The starting design is a 67-residue helical minibinder, and its target is the PasA protein from Gammaproteobacteria. The design has no well-defined seat on PasA, so none of its residues can be assigned a reliable contact. Every structure here is computed, and every verdict on binding comes from scoring a predicted interface, not from measurement.

Target sequence: MSRMVRDSQVSGLRERLWFGQWMLRQLQAGTAKGSPRGELLALRGAVIFHLYSAVVGLARQALKGQPELLSAPKISLADIEMAATSAGVDSPELQLLSQARSDRNDVMFWLEQEALGLFAASGMARRPQAPAENSLAMAAEDPYAILAHGDLERLEQCCQRVQVLLQDATTLMEEW

Starting design: DFFMAFLNEEQRELYEKAQEALDNGDDDKALELVREAIKKAKDDAEKNALKIMYYLVKAIIAYRRRQ

In silico complex, binder last:
């Protein structure tokens, strides 16, 4: 376990953001030089995973005074909000995150949908549809099509948004 | 943590071995341990989890070199 990740909870969350940003730089460089598509897909998933992990970690900090609520795996913001509501926990951090994730114009809405899909049964690659009786149906599905739609700008926006969320939440925790 | 929730016991042991190699300054060993596990992955879900671990190890190496 890296000692830097465990020096403070806020420092550890900022490290997660840094990891996501670094992986995005690798994705951008690999896209530009035509790296193998499996590598690009894994990098895309890693960026999304680490950015969402930082936000989930921030939400978990709101429950740090009641660690029993965190004993079961809670891997989504919805799980954290449900646990907080059931325990009567209300915090500025959770309100901030709830507002961000429920706003369709906030990239957090998109990030959460992508993150929840990473470990679906179809995996991170877009799976081809069941083959039709002719080969033209196979040509219509590309398991790497998600890479061609150019999520790089959206992912950059997610990095910036997560940075703002971490900074805003840190300010709130320092005041309270 | 969040990533650890996706790891089975074998993968968790692998991550600990990779971290031990990193603590000993043996970055190449850490990356090779995970790379070899990726080659042996049974399905896409296991392969995806291990590839994310691989890039986490690389990010840790890059992060430490900036410190």
């Amino acid at each position: 376990m890296s000692r830097m990740v465990r020096d403070s909870q806020v420092s550890g969350l900022r490290e997660r953001l840094w990891f996501g940003q670094w992986m995005l730089r690798q994705l951008q460089a690999g896209t530009a030089k035509g790296s193998p598509r499996g590598e690009l897909l894994a990098l895309r998933g890693a960026v999304i995973f680490h950015l969402y992990s930082a936000v989930v970690g921030l939400a978990r900090q709101a429950l740090k005074g009641q660690p029993e609520l965190l004993s079961a795996p809670k891997i989504s913001l919805a799980d954290i909000e449900m646990a907080a509501t059931s325990a009567g926990v209300d915090s500025p951090e959770l309100q901030l995150l709830s507002q961000a994730r429920s706003d369709r114009n906030d990239v957090m809405f998109w990030l959460e949908q992508e993150a929840l899909g990473l470990f679906a049964a179809s995996g991170m690659a877009r799976r081809p549809q069941a083959p039709a009786e002719n080969s033209l149906a196979m040509a219509a599905e590309d398991p790497y099509a998600i890479l061609a739609h150019g999520d790089l700008e959206r992912l950059e926006q997610c990095c910036q948004r997560v940075q703002v969320l971490l900074q805003d939440a840190t300010t709130l925790m320092e005041e309270w | 943590d969040f990533f650890m929730a996706f790891l089975n016991e074998e993968q968790r042991e692998l991550y600990e071995k990779a971290q031990e190699a990193l603590d000993n300054g043996d970055d190449d060993k850490a990356l090779e341990l995970v790379r070899e596990a990726i080659k042996k992955a049974k399905d896409d879900a296991e392969k995806n989890a291990l590839k994310i671990m691989y890039y986490l190890v690389k990010a840790i190496i890059a992060y430490r070199r900036r410190q």

## Variant 1: Y55T

The first replacement trades an aromatic ring in the binder's fourth helix for a small, branched threonine. Y55 has no established partner on the target.

The change is predicted to be neutral, and the starting design remains the running best. The binder's position is still uncertain, so the result says little about what this site needs.

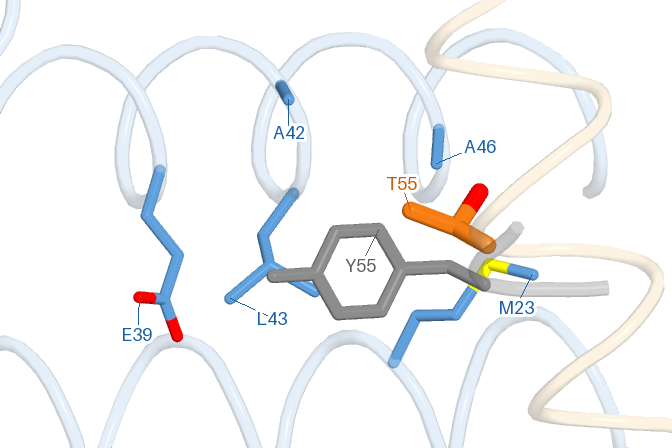
Y55T near target M23, E39, A42, L43 and A46, with the old side chain gray, the new one orange and target residues blue. Throughout, dashed lines are the polar contacts of just the one model drawn; the text follows the consensus of the predictions, so the two can differ.

## Variant 2: A59I

One turn further along that helix, binder A59, also without a known contact, becomes a bulkier isoleucine.

This is predicted to diminish binding and is dropped. Isoleucine may crowd its surroundings or suit the helix less well than alanine, but no reliable pose is available to check either idea.

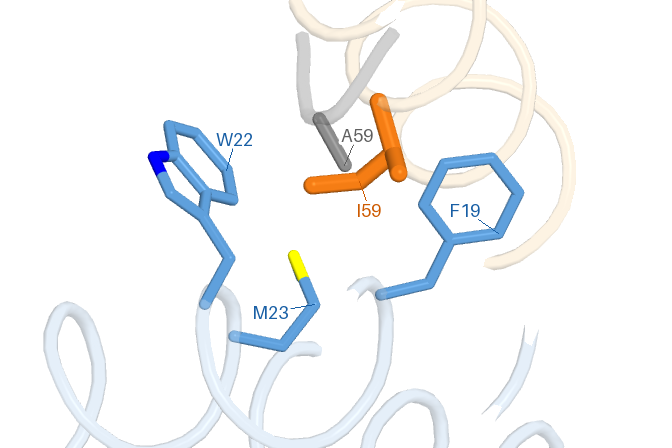
A59I with target F19, W22 and M23.

## Variant 3: F6A/L56V

Two hydrophobic binder residues shrink together, F6 in the first helix and L56 in the fourth. Neither has a defined target partner.

The score is essentially unchanged, and the pair is not kept. The binder remains unplaced, and may simply have no settled packing to lose.

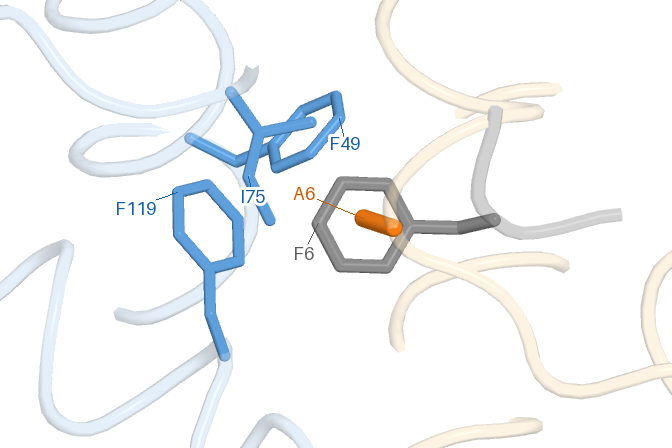
F6A with target F49, I75 and F119.

## Variant 4: R66S

Binder R66, in the tail after the last helix and without an assigned contact, gives way to a short, uncharged serine.

No real change in binding is predicted, so the starting design stays. S66 just grazes target W18, probably too lightly to matter.

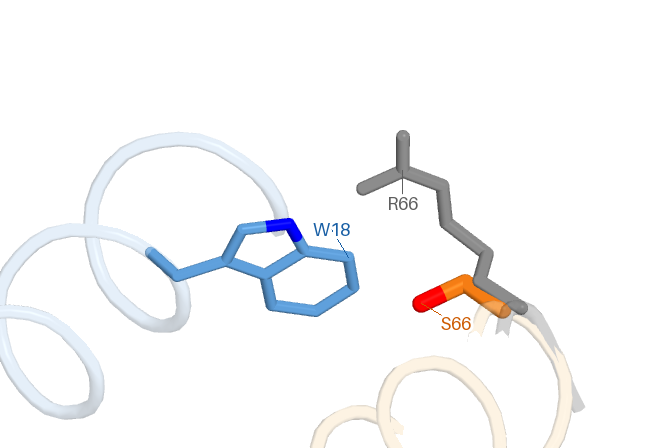
R66S beside target W18.

## Variant 5: N48H

Early in the binder's fourth helix, N48 is replaced by histidine. The asparagine has no dependable contact with PasA.

The replacement is predicted to stabilize the complex and becomes the running best. H48 rests against target L41, A42 and S122. Its flat ring offers more packing surface than an amide while remaining polar, which may help seat this end of the helix.

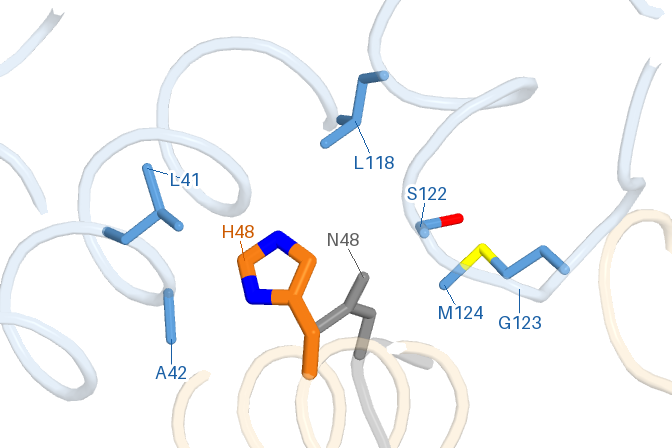
N48H with target L41, A42, L118, S122, G123 and M124.

## Variant 6: L56F

In the running best, binder L56 lies mid-helix against target F19, M23 and H50. Here it becomes phenylalanine.

By the score this variant is superior, and F56 is carried forward. The ring keeps target M23 and H50, leaves F19, and reaches A46 and F49. Binder H48 meanwhile trades target S122 for A125. A larger, flat side chain probably fills this aromatic-lined surface more completely.

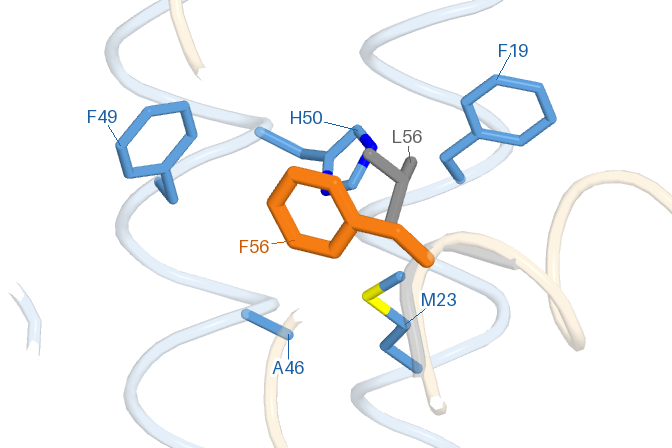
L56F among target F19, M23, A46, F49 and H50.

## Variant 7: K58R

Binder K58, in the fourth helix, leans on target W22. Arginine keeps the positive charge but spreads it over a planar group.

The swap is predicted to be neutral, and lysine stays. R58 leans on the same tryptophan, suggesting that either long side chain can cover the ring.

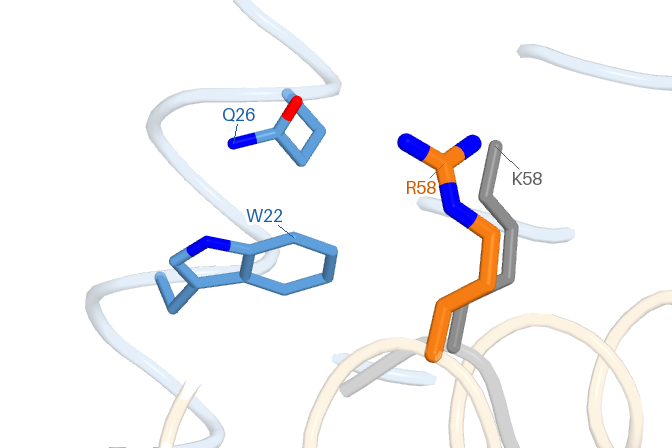
K58R with target W22 and Q26.

## Variant 8: Y15D/Y55L

Two binder tyrosines are replaced. Y15, in the second helix, has no lasting target contact, whereas Y55 packs against target E39, A42 and L43 and hydrogen-bonds to E39.

The pair is predicted to destabilize the complex severely and is discarded. The binder no longer has a definite pose. Leucine cannot supply the hydrogen bond, and aspartate at 15 could disturb the binder's own fold, so either replacement may be responsible.

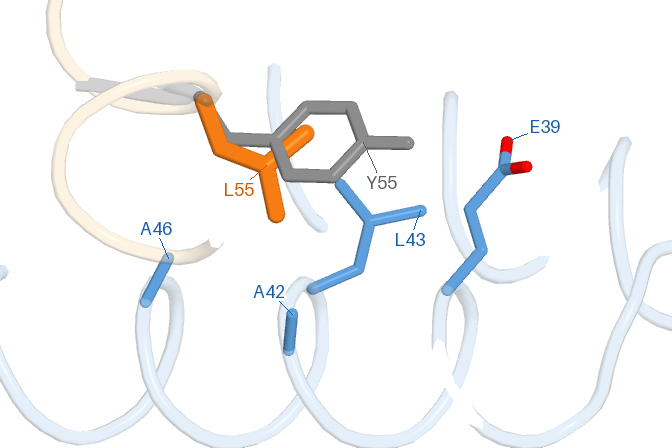
Y55L, with the variant laid onto the earlier design's pose, near target E39, A42, L43 and A46.

## Variant 9: K51L/I52F

Neighbors in the binder's fourth helix change together. K51 only brushes target A42, while I52 sits against target A42, A46 and M124.

Together they are predicted to boost binding, and both join the running best. L51 lightly touches target G38 and A42, and F52 spreads over G45, A46, F49 and M124. Elsewhere, binder F6 gains target M124, Y55 trades A42 for M23, F56 trades M23 for F19, and F2 loses Y52.

The target's glycine and alanine plausibly leave room for a ring to lie close to its helix. However, neither replacement is tested alone, so the credit belongs to the pair.

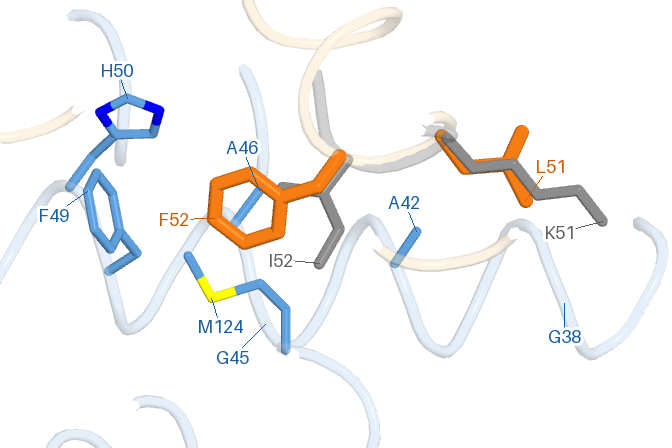
K51L/I52F with target G38, A42, G45, A46, F49, H50 and M124.

## Variant 10: F3S

In the binder's first helix, F3 packs against target F49. Serine removes the ring and leaves a small polar group.

This is predicted to be deleterious, so F3 is retained. S3 hardly reaches F49, and binder I60 loses target F19, although F56 regains M23. The likely cost is the lost aromatic packing, which serine is too short to replace.

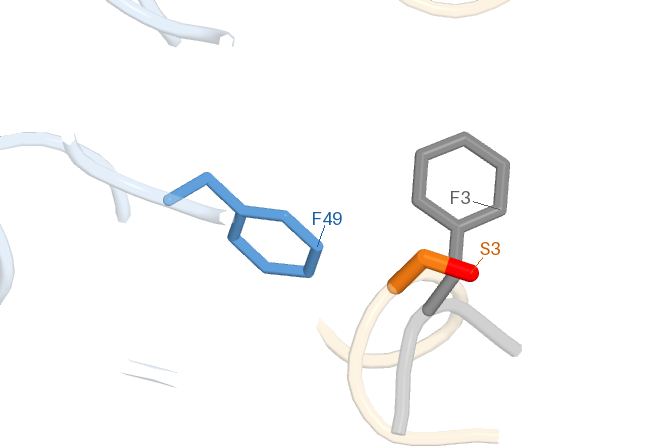
F3S beside target F49.

## Variant 11: A62H/Y63M

Near the end of the binder's fourth helix, A62 lies against target W22, and Y63 against target E15, W18 and F19. The first position grows while the second loses its ring.

The variant is far inferior by the score and is set aside. Its placement on PasA becomes uncertain. Histidine may be too large beside W22, or methionine may cover the target's aromatics poorly, and the two effects cannot be separated.

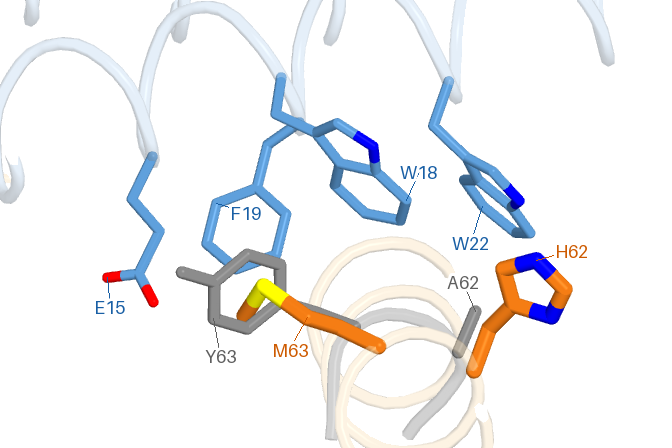
A62H/Y63M with target E15, W18, F19 and W22.

## Variant 12: I60S/Y63V

Binder I60 touches target F19, which Y63 also contacts along with E15 and W18. Both binder side chains are shortened.

Predicted binding diminishes sharply, and the running best stands. Again no reliable pose emerges. Both variants that remove Y63 fare badly, hinting that its ring matters, though each carries a second replacement.

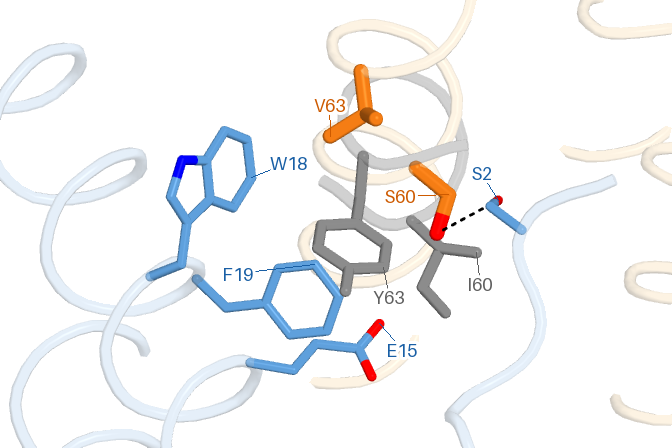
I60S/Y63V with target S2, E15, W18 and F19.

## Variant 13: K47E

This replacement reverses the charge of binder K47, a fourth-helix residue with no persistent target contact.

The effect is predicted to be neutral, and it is not adopted. E47 likewise stays clear of PasA, which probably explains the tolerance. Binder A45 and A49 pick up target S122 and G123, respectively, while F2 loses V56.

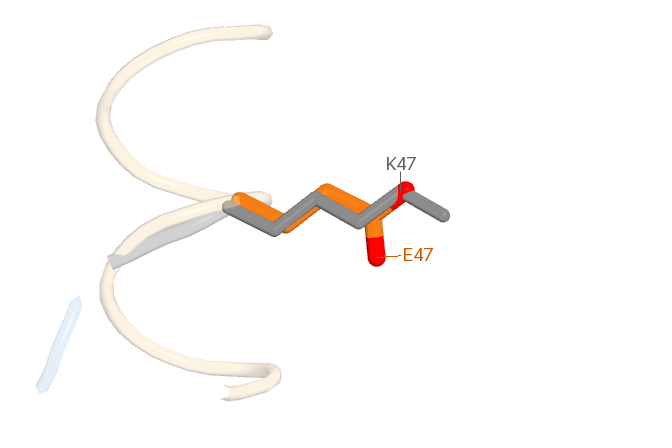
K47E, with no target residue close enough to be drawn.

## Variant 14: I60Q

Binder I60, resting against target F19, becomes glutamine, which is longer and ends in a polar amide.

The replacement is predicted to be beneficial and enters the running best. Q60 still packs against F19, while binder Y55 regains target A42 and A62 adds W18. Glutamine, unbranched near the backbone, may let the helix settle better, but the contacts do not establish the cause.

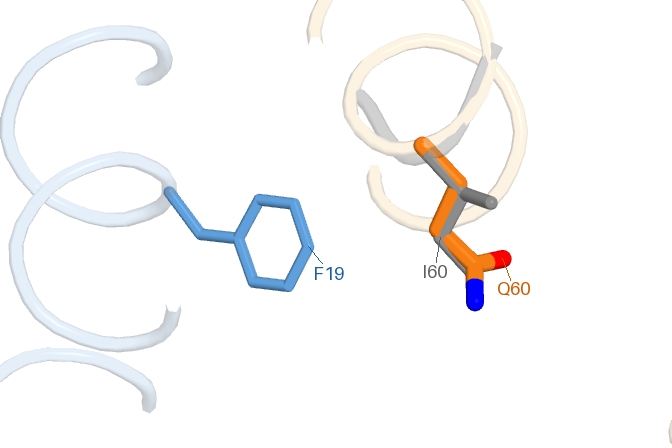
I60Q beside target F19.

## Variant 15: F3S/Q60H

Binder F3, now against target F49 and M124, becomes serine, and Q60, against target F19, becomes histidine.

The combination is predicted to destabilize the complex greatly and is not kept. H60 holds on to F19, but S3 loses M124 and only skims F49. Binder F6 loses target I75 and F119, and H48 loses A42. A new salt bridge from binder D1 to target R16 apparently cannot compensate. The drop exceeds that of F3S alone, so histidine may add to it, although the backgrounds differ.

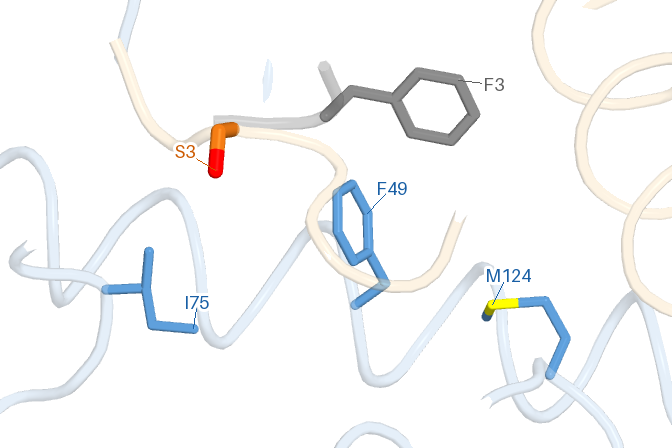
F3S with target F49, I75 and M124.

## What the predictions favor

The best design overall is variant 14, which carries N48H/K51L/I52F/L56F/I60Q. It is far superior to the start by the score and has a confidently modelled interface.

Final design: DFFMAFLNEEQRELYEKAQEALDNGDDDKALELVREAIKKAKDDAEKHALLFMYYFVKAQIAYRRRQ

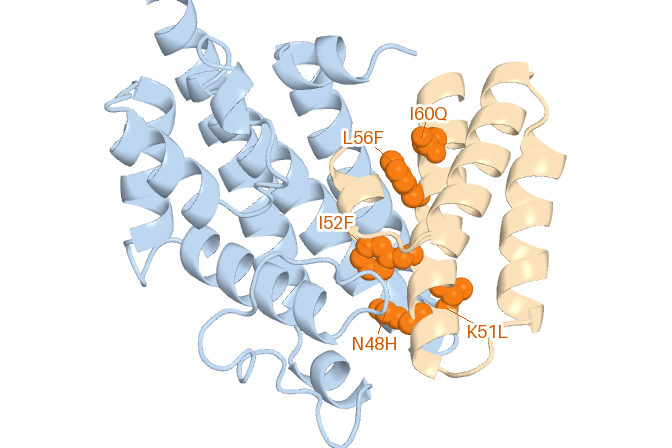
The whole final complex, with the target pale blue, the binder pale orange and side chains that differ from the start as orange spheres.

The predictions favor a largely aromatic face along the binder's fourth helix. At one end, H48 and L51 meet target A42. In the middle, F52 covers target G45, A46, F49, L118 and M124, while F56 meets F19 and H50. Binder Y55 packs against target M23, A42 and L43 and offers its hydroxyl to E39.

Further along, target W18, F19 and W22 appear to suit small alanines at binder 59 and 62, glutamine at 60 and tyrosine at 63, with lysine or arginine at 58. The evidence for A59, A62, Y55 and Y63 is less direct, since they are replaced only in pairs or before the binder has a pose.

The first helix supplies a second hydrophobic patch, with binder F2, F3 and F6 gathered around target F49 and the adjacent L7 on M124. Binder R12 sits near the like-charged target R126, an untested possible liability.

The predictions argue against shrinking F3, stripping the tyrosine rings or adding bulk at the two alanines. Charge reversal at binder 47 makes little difference, and the modelled gains come mainly from side chains that fit the target's nonpolar surface.